The target was a UPF0033 domain-containing protein from Bacillota.

Target sequence: MSKAYKLDVRGLSCPEPVIRVKKALETNKGGLTVLADSFVAAENIRRLVGTLGYQCKTDTNADDEFVLTITKEV

Starting nanobody sequence: EVQLVESGGGLVQPGGSLTLSCAASGFTFTDYLYAWYRQAPGKKRELVAYIGIDGFAHYMKSVKGRFTISRDNAKNSVYLQMNSLRAEDTAVYYCAAALVSSDYEYWGQGTLVTVSS

Co-folded model of the target and the binder:
Amino acid sequence: MSKAYKLDVRGLSCPEPVIRVKKALETNKGGLTVLADSFVAAENIRRLVGTLGYQCKTDTNADDEFVLTITKEV
Amino acid sequence: EVQLVESGGGLVQPGGSLTLSCAASGFTFTDYLYAWYRQAPGKKRELVAYIGIDGFAHYMKSVKGRFTISRDNAKNSVYLQMNSLRAEDTAVYYCAAALVSSDYEYWGQGTLVTVSS
Repeated sequence: MSKAYKLDVRGLSCPEPVIRVKKALETNKGGLTVLADSFVAAENIRRLVGTLGYQCKTDTNADDEFVLTITKEV
Repeated sequence: EVQLVESGGGLVQPGGSLTLSCAASGFTFTDYLYAWYRQAPGKKRELVAYIGIDGFAHYMKSVKGRFTISRDNAKNSVYLQMNSLRAEDTAVYYCAAALVSSDYEYWGQGTLVTVSS
């Protein structure tokens, strides 16, 4: 039973959030859950993973942080 | 020089509607992401919604279903349609722009929305 890898990119400056997500997907090809704290990071990640063939669901948690659920389409 | 000018704020009764506008100038409008933030007295500034270059929109939970963000690339403008307004929506609303490849954000001076009977 697998769980999605959780990646925290809060507090990181461009382009580090995108770099970290890309590297994490190399070892977690089924997907990720990513926590980000800026709309720029959230949107850049959504666009990146879309070009890599993943789906991305964007949610906001109670602290107005972005929770990105990245899944591989079967 | 980048400028963002908000307009459309005012006094409105609970349950009412307002449309906020953000006119952008001094840069290539289509290269930017846009967001609306708000700050109520005594509270931290909070994200309300953002809109991506391709029109993807995201909303905070408290406004989802009531507010709609949009961008009009031909008019270099960003809008926030606010419906079913509540007293807790009272705040200064700010337009923000960020370049896709940068952490740098530009901010407007804000427009006041007061929801009161």

Every structure and every verdict on binding here was a computed prediction, not a measurement.

The first mutant carried A35I in the binder's CDR1, and its modeled interface was likely worse than that of the starting design. A35 had rested against target F39, whereas the isoleucine version could not be placed on the target with confidence. A branched side chain may have been too bulky for a space that suited a methyl group. The starting design remained the incumbent, the best design so far and the basis for the next swap.

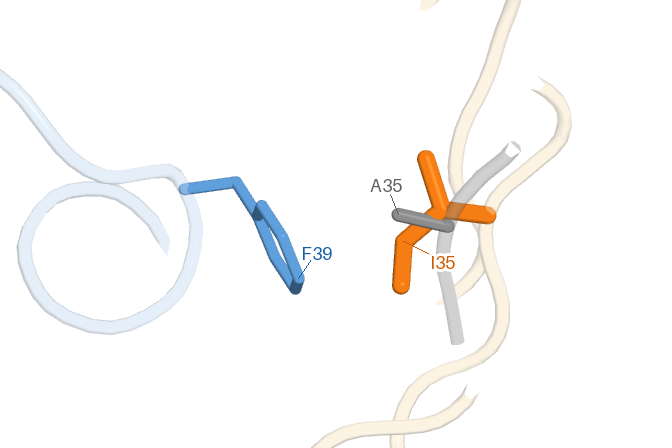
The A35I swap beside target F39, with the old side chain in gray, the new one in orange and the target in blue. In every panel, a dashed line is a polar contact in that particular model; only those that persist from model to model count as bonds in the text.

With Y50R installed in CDR2, the nanobody was predicted to be an inferior binder. Y50 had lain against target F39, E43 and F66 and formed a hydrogen bond to E43. Arginine could in principle pair with that glutamate, but no reliable bound arrangement emerged. A flexible, charged side chain was probably a poor match for the two phenylalanines, and tyrosine stayed.

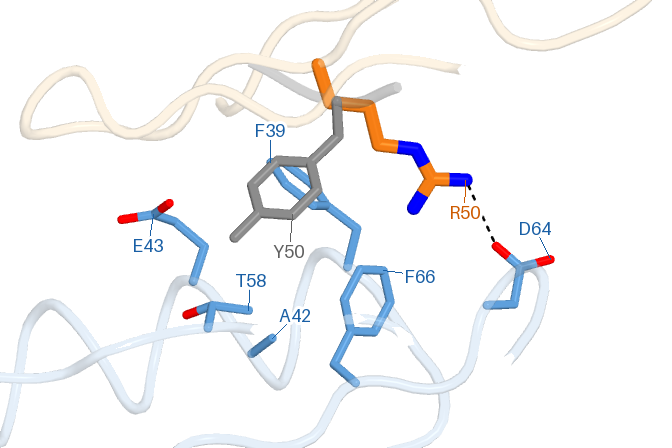
Y50R among target F39, A42, E43, T58, D64 and F66.

The prediction for H58F, also in CDR2, was a large improvement. Histidine had touched target T58, D59 and F66, with hydrogen bonds to T60 and the backbone of T58. Phenylalanine gave up both bonds and packed against all four residues. Elsewhere, binder M60 gained contact with target T60 and D64, while binder A98 lost contact with target F39. This stretch of strand appeared to value a broad nonpolar ring above hydrogen bonds. The mutant became the incumbent.

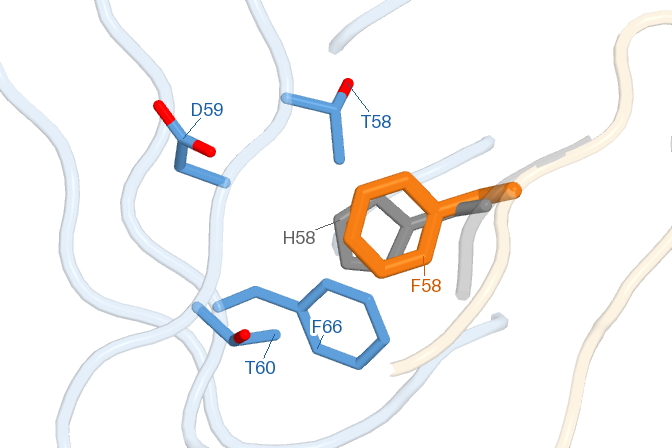
H58F beside target T58, D59, T60 and F66.

In CDR3, D103S kept predicted binding about steady. The aspartate had sat against the target loop at S13 and C14, hydrogen bonding to S13 and the backbone of C14. Serine made no lasting contact, although binder K61 gained a salt bridge to target D59. Either the loop contacts were worth little or the new bridge offset their loss. D103 was retained.

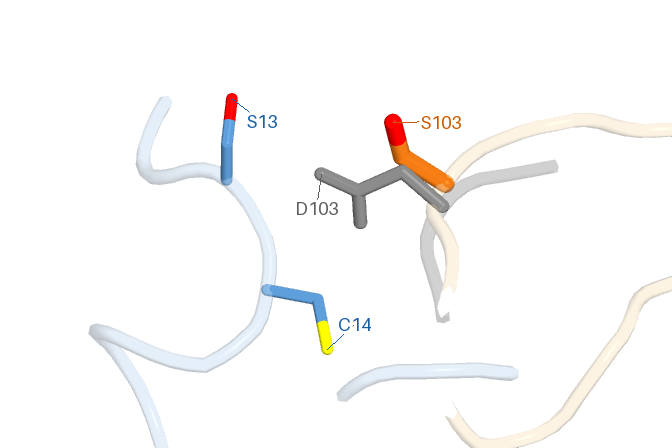
D103S next to target S13 and C14.

The modeled interface for E105L, in CDR3, was likely better than the incumbent's. Glutamate had only grazed target F39 and V40, whereas leucine settled against F39. Placing a hydrocarbon side chain where a charge had bordered this nonpolar patch plausibly explained the gain, which came even though binder D103 lost its hydrogen bond to target S13. E105L was carried forward alongside H58F.

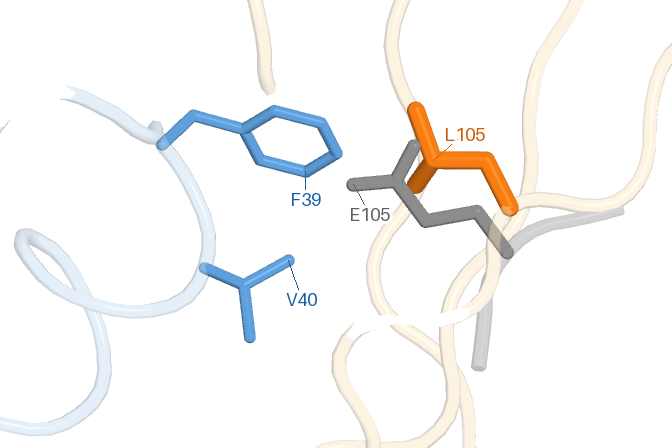
E105L with target F39 and V40.

With V100I in CDR3, the nanobody was expected to be a roughly equivalent binder. V100 had made a backbone hydrogen bond to target N44, while isoleucine merely brushed N44 and R47. The extra carbon found no substantial packing, and the contacts did not explain why losing the bond cost so little. The incumbent kept valine.

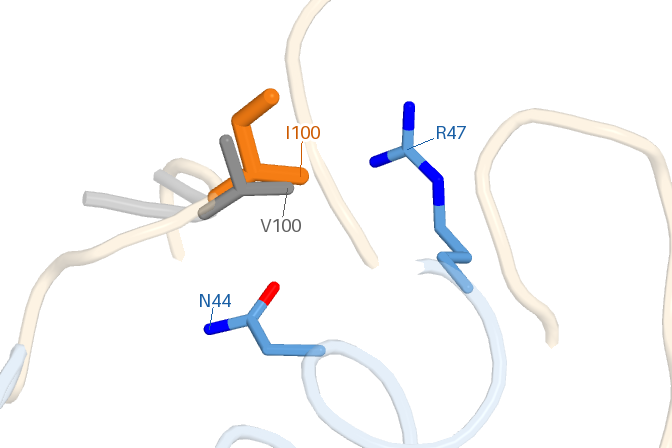
V100I near target N44 and R47.

F58H, which restored the starting residue, amounted to a predicted setback. Histidine touched the same target residues as phenylalanine, namely T58, D59, T60 and F66, but binder Y50 lost both its packing and its hydrogen bond with target E43. Sharing neighbors need not mean fitting them equally well, and the smaller, more polar ring probably covered this surface less effectively. F58 stayed.

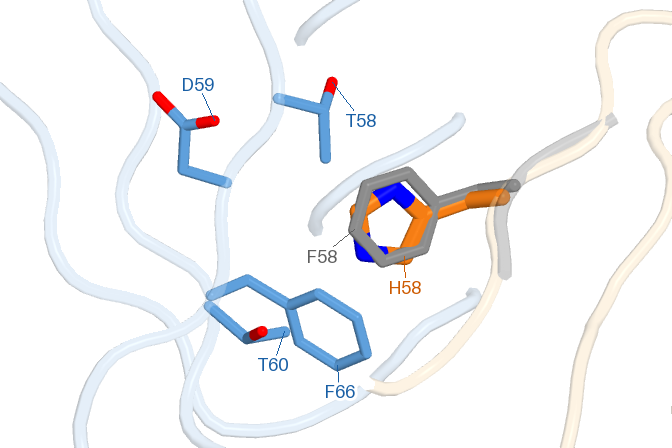
F58H against target T58, D59, T60 and F66.

Y50A lowered predicted binding sharply. Of tyrosine's partners on the target, F39, E43 and F66, alanine reached only F39. The losses also spread: binder F58 came away from target D59 and T60, and binder K61 lost a hydrogen bond to the T60 backbone. The ring at position 50 thus seemed both to fill space and to help seat its neighbors. The swap was dropped.

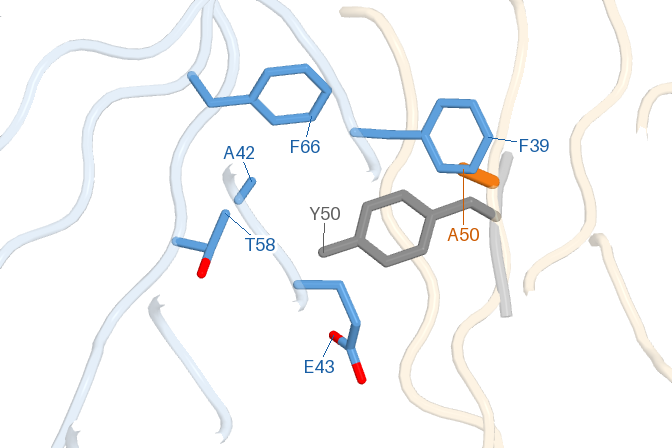
Y50A with target F39, A42, E43, T58 and F66.

For D54Y in CDR2, the computed interface was likely on a par with the incumbent's. Aspartate had formed a salt bridge with target R46 while lying close to the like charge of target E43. Tyrosine removed both the attraction and the repulsion and leaned on target R47 instead. These changes may have roughly canceled, and D54 was kept.

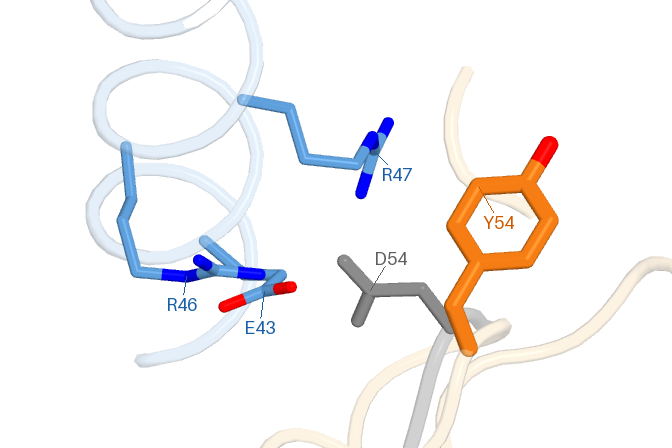
D54Y beside target E43, R46 and R47.

With Y50R installed, now alongside F58 and L105, the nanobody was predicted to be a far inferior binder. Tyrosine's contacts with target F39, E43 and F66 gave way to a complex too uncertain to interpret. The added packing elsewhere apparently could not make up for a charged chain in place of this ring, and the incumbent stood.

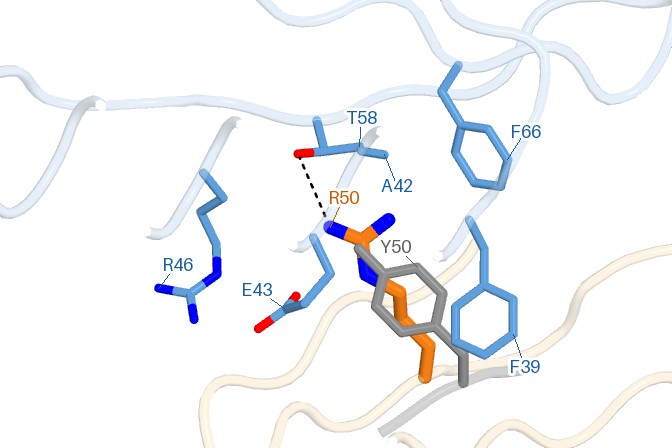
Y50R amid target F39, A42, E43, R46, T58 and F66.

The computed verdict on Y50F was an essentially neutral change. Phenylalanine preserved the packing against target F39, E43 and F66 but, lacking a hydroxyl, made no hydrogen bond to E43. This mutant separated the two parts of tyrosine: read together with Y50A, it suggested that the ring did most of the work and the hydroxyl was dispensable. Y50 remained in place.

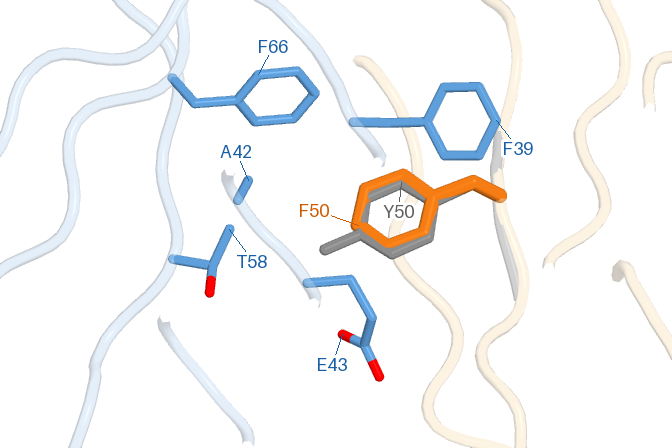
Y50F among target F39, A42, E43, T58 and F66.

In CDR2, I53E left expected binding about where it was. Isoleucine had skimmed target E43 and R47, and glutamate formed a salt bridge with R47, while binder Y50 lost its hydrogen bond to E43. Salt bridges often yield little because both charges must shed water to pair, which may have been the case here. The swap was not adopted.

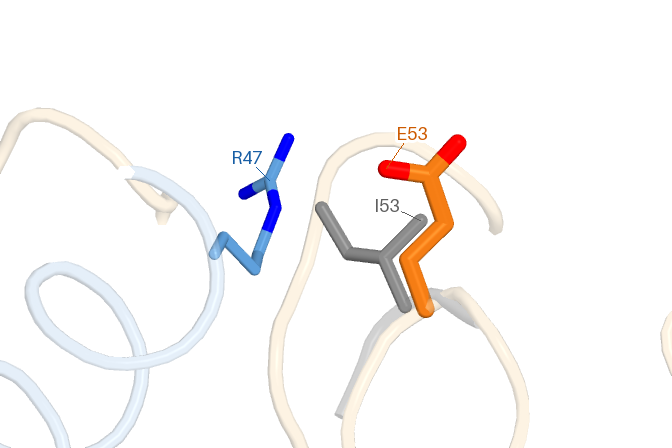
I53E next to target R47.

The modeled interface for F58L was likely poorer than the incumbent's. Leucine held on to target T58 and F66 but no longer reached D59 or T60. Nonpolar character alone therefore seemed insufficient, and the broad, flat face of phenylalanine was probably needed to span this part of the strand. The incumbent was unchanged.

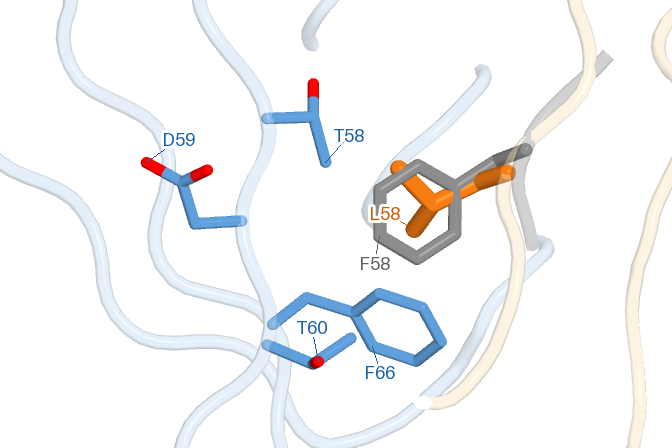
F58L beside target T58, D59, T60 and F66.

With V100P in CDR3, the nanobody was predicted to be a superior binder. Proline made the same backbone hydrogen bond to target N44 as valine, so the contacts did not account for the gain. Because its ring restricts the backbone, proline may have held the loop in a shape suited to binding, as neither valine nor isoleucine could. V100P joined H58F and E105L in the new incumbent.

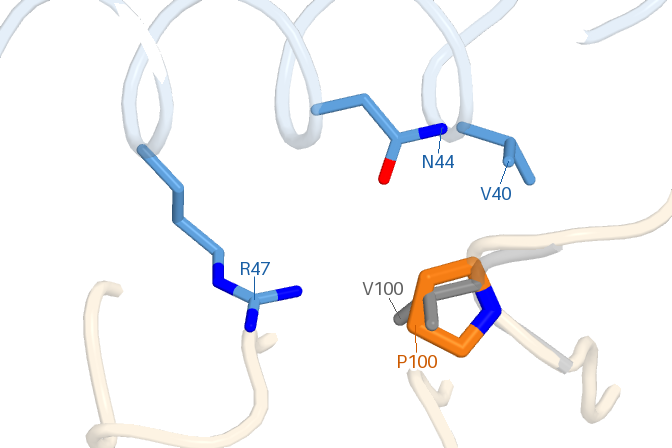
V100P with target V40, N44 and R47.

F56Q, in CDR2, came out as a predicted setback. Both side chains lay against target R46, but with glutamine present, binder Y50 lost its packing on target E43. An aromatic face can interact favorably with arginine's flat, charged end, and a flexible amide was probably a weaker substitute. F56 was retained.

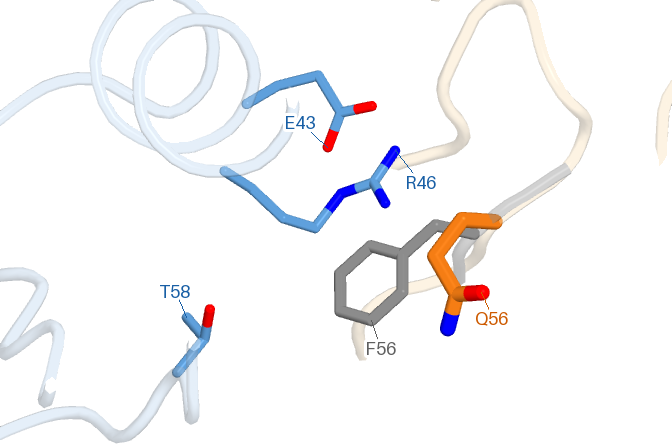
F56Q near target E43, R46 and T58.

Made again with P100 present, F58L lowered modeled binding. Leucine once more touched only T58 and F66 on the target, leaving D59 and T60, and this time binder K61 also lost its salt bridge to D59. The repeat supported the idea that leucine covered too little of the strand, and phenylalanine stayed.

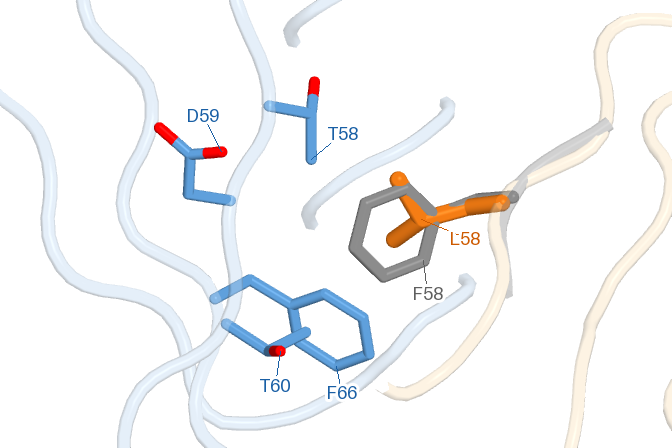
F58L with target T58, D59, T60 and F66.

For F58H on this same background, the computed interface was likely worse than the incumbent's. Histidine contacted target T58, D59 and F66 but not T60. Binder K61 lost both its salt bridge to D59 and its hydrogen bond to the T60 backbone. The particular losses differed from those of the earlier F58H mutant, which suggested that the character of the ring mattered more than any single contact. The swap was set aside.

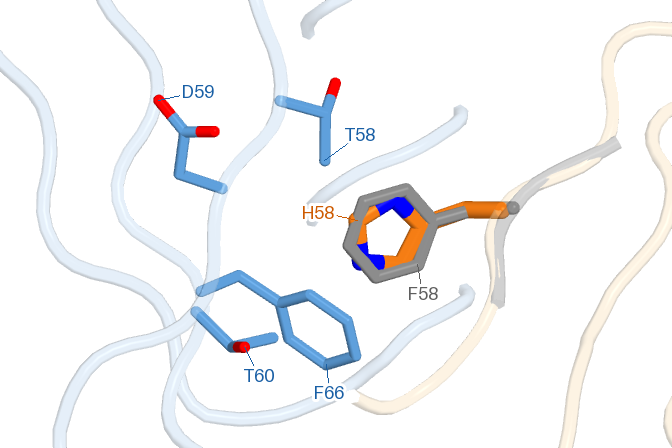
F58H beside target T58, D59, T60 and F66.

With L105E returning the starting glutamate to CDR3, the nanobody was expected to be a weaker binder. Leucine's packing against target F39 dwindled to a glancing touch. This mirrored the forward swap and strengthened the inference that F39 was better served by a nonpolar neighbor. L105 was kept.

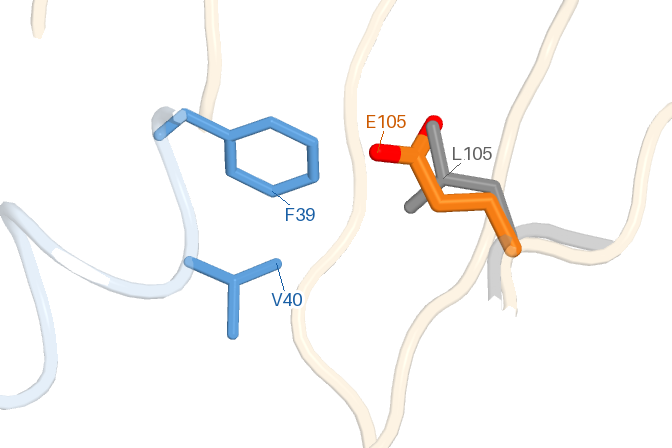
L105E next to target F39 and V40.

The prediction for Y50R, made on the incumbent carrying P100, was a large setback. Tyrosine had packed against target F39, E43 and F66 and hydrogen bonded to E43, whereas arginine again gave no trustworthy bound structure. Its poor showing on each background pointed to a mismatch with the site itself, and Y50 was retained.

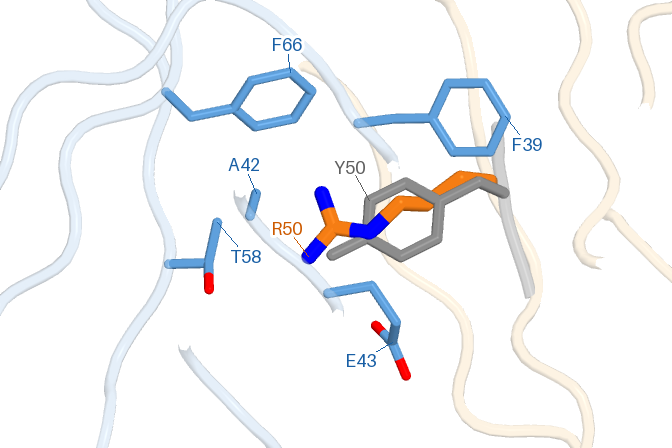
Y50R with target F39, A42, E43, T58 and F66.

The best design in the series combined H58F, V100P and E105L. It ranked far above the starting nanobody in predicted binding, and its interface was modeled with confidence.

Final nanobody sequence: EVQLVESGGGLVQPGGSLTLSCAASGFTFTDYLYAWYRQAPGKKRELVAYIGIDGFAFYMKSVKGRFTISRDNAKNSVYLQMNSLRAEDTAVYYCAAALPSSDYLYWGQGTLVTVSS

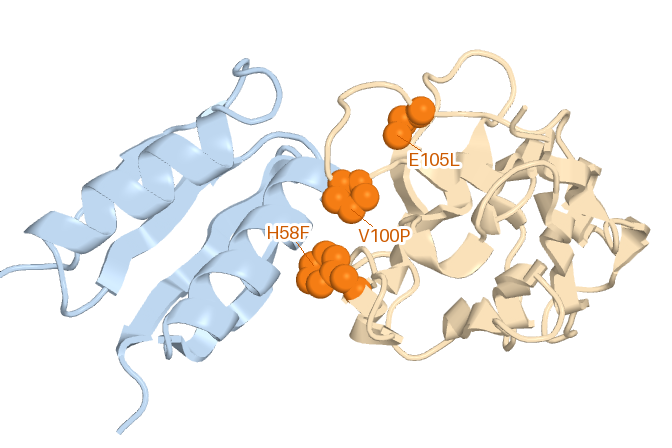
The whole final complex, with the target in pale blue, the binder in pale orange and the side chains that differ from the start as orange spheres.

Taken together, the predictions favored a binder that surrounded target F39 and F66 with nonpolar side chains. Binder L33, A35, Y37, L47, Y50 and L105 gathered around F39, though L33, Y37 and L47 were never varied. Position 50 called for an aromatic ring, either tyrosine or phenylalanine, while position 35 preferred small alanine to isoleucine and position 105 preferred leucine to glutamate. Phenylalanine was favored at binder position 58, where it spanned target T58 to T60 and F66 with binder M60 and K61 alongside, and at position 56 against target R46. Proline did best at position 100, possibly by stiffening CDR3.

The predictions were largely indifferent to the swaps tried at binder positions 53, 54 and 103, even when a salt bridge or hydrogen bond came or went. They argued most strongly against arginine or alanine at 50, and also against isoleucine at 35, glutamine at 56, histidine or leucine at 58, and glutamate at 105.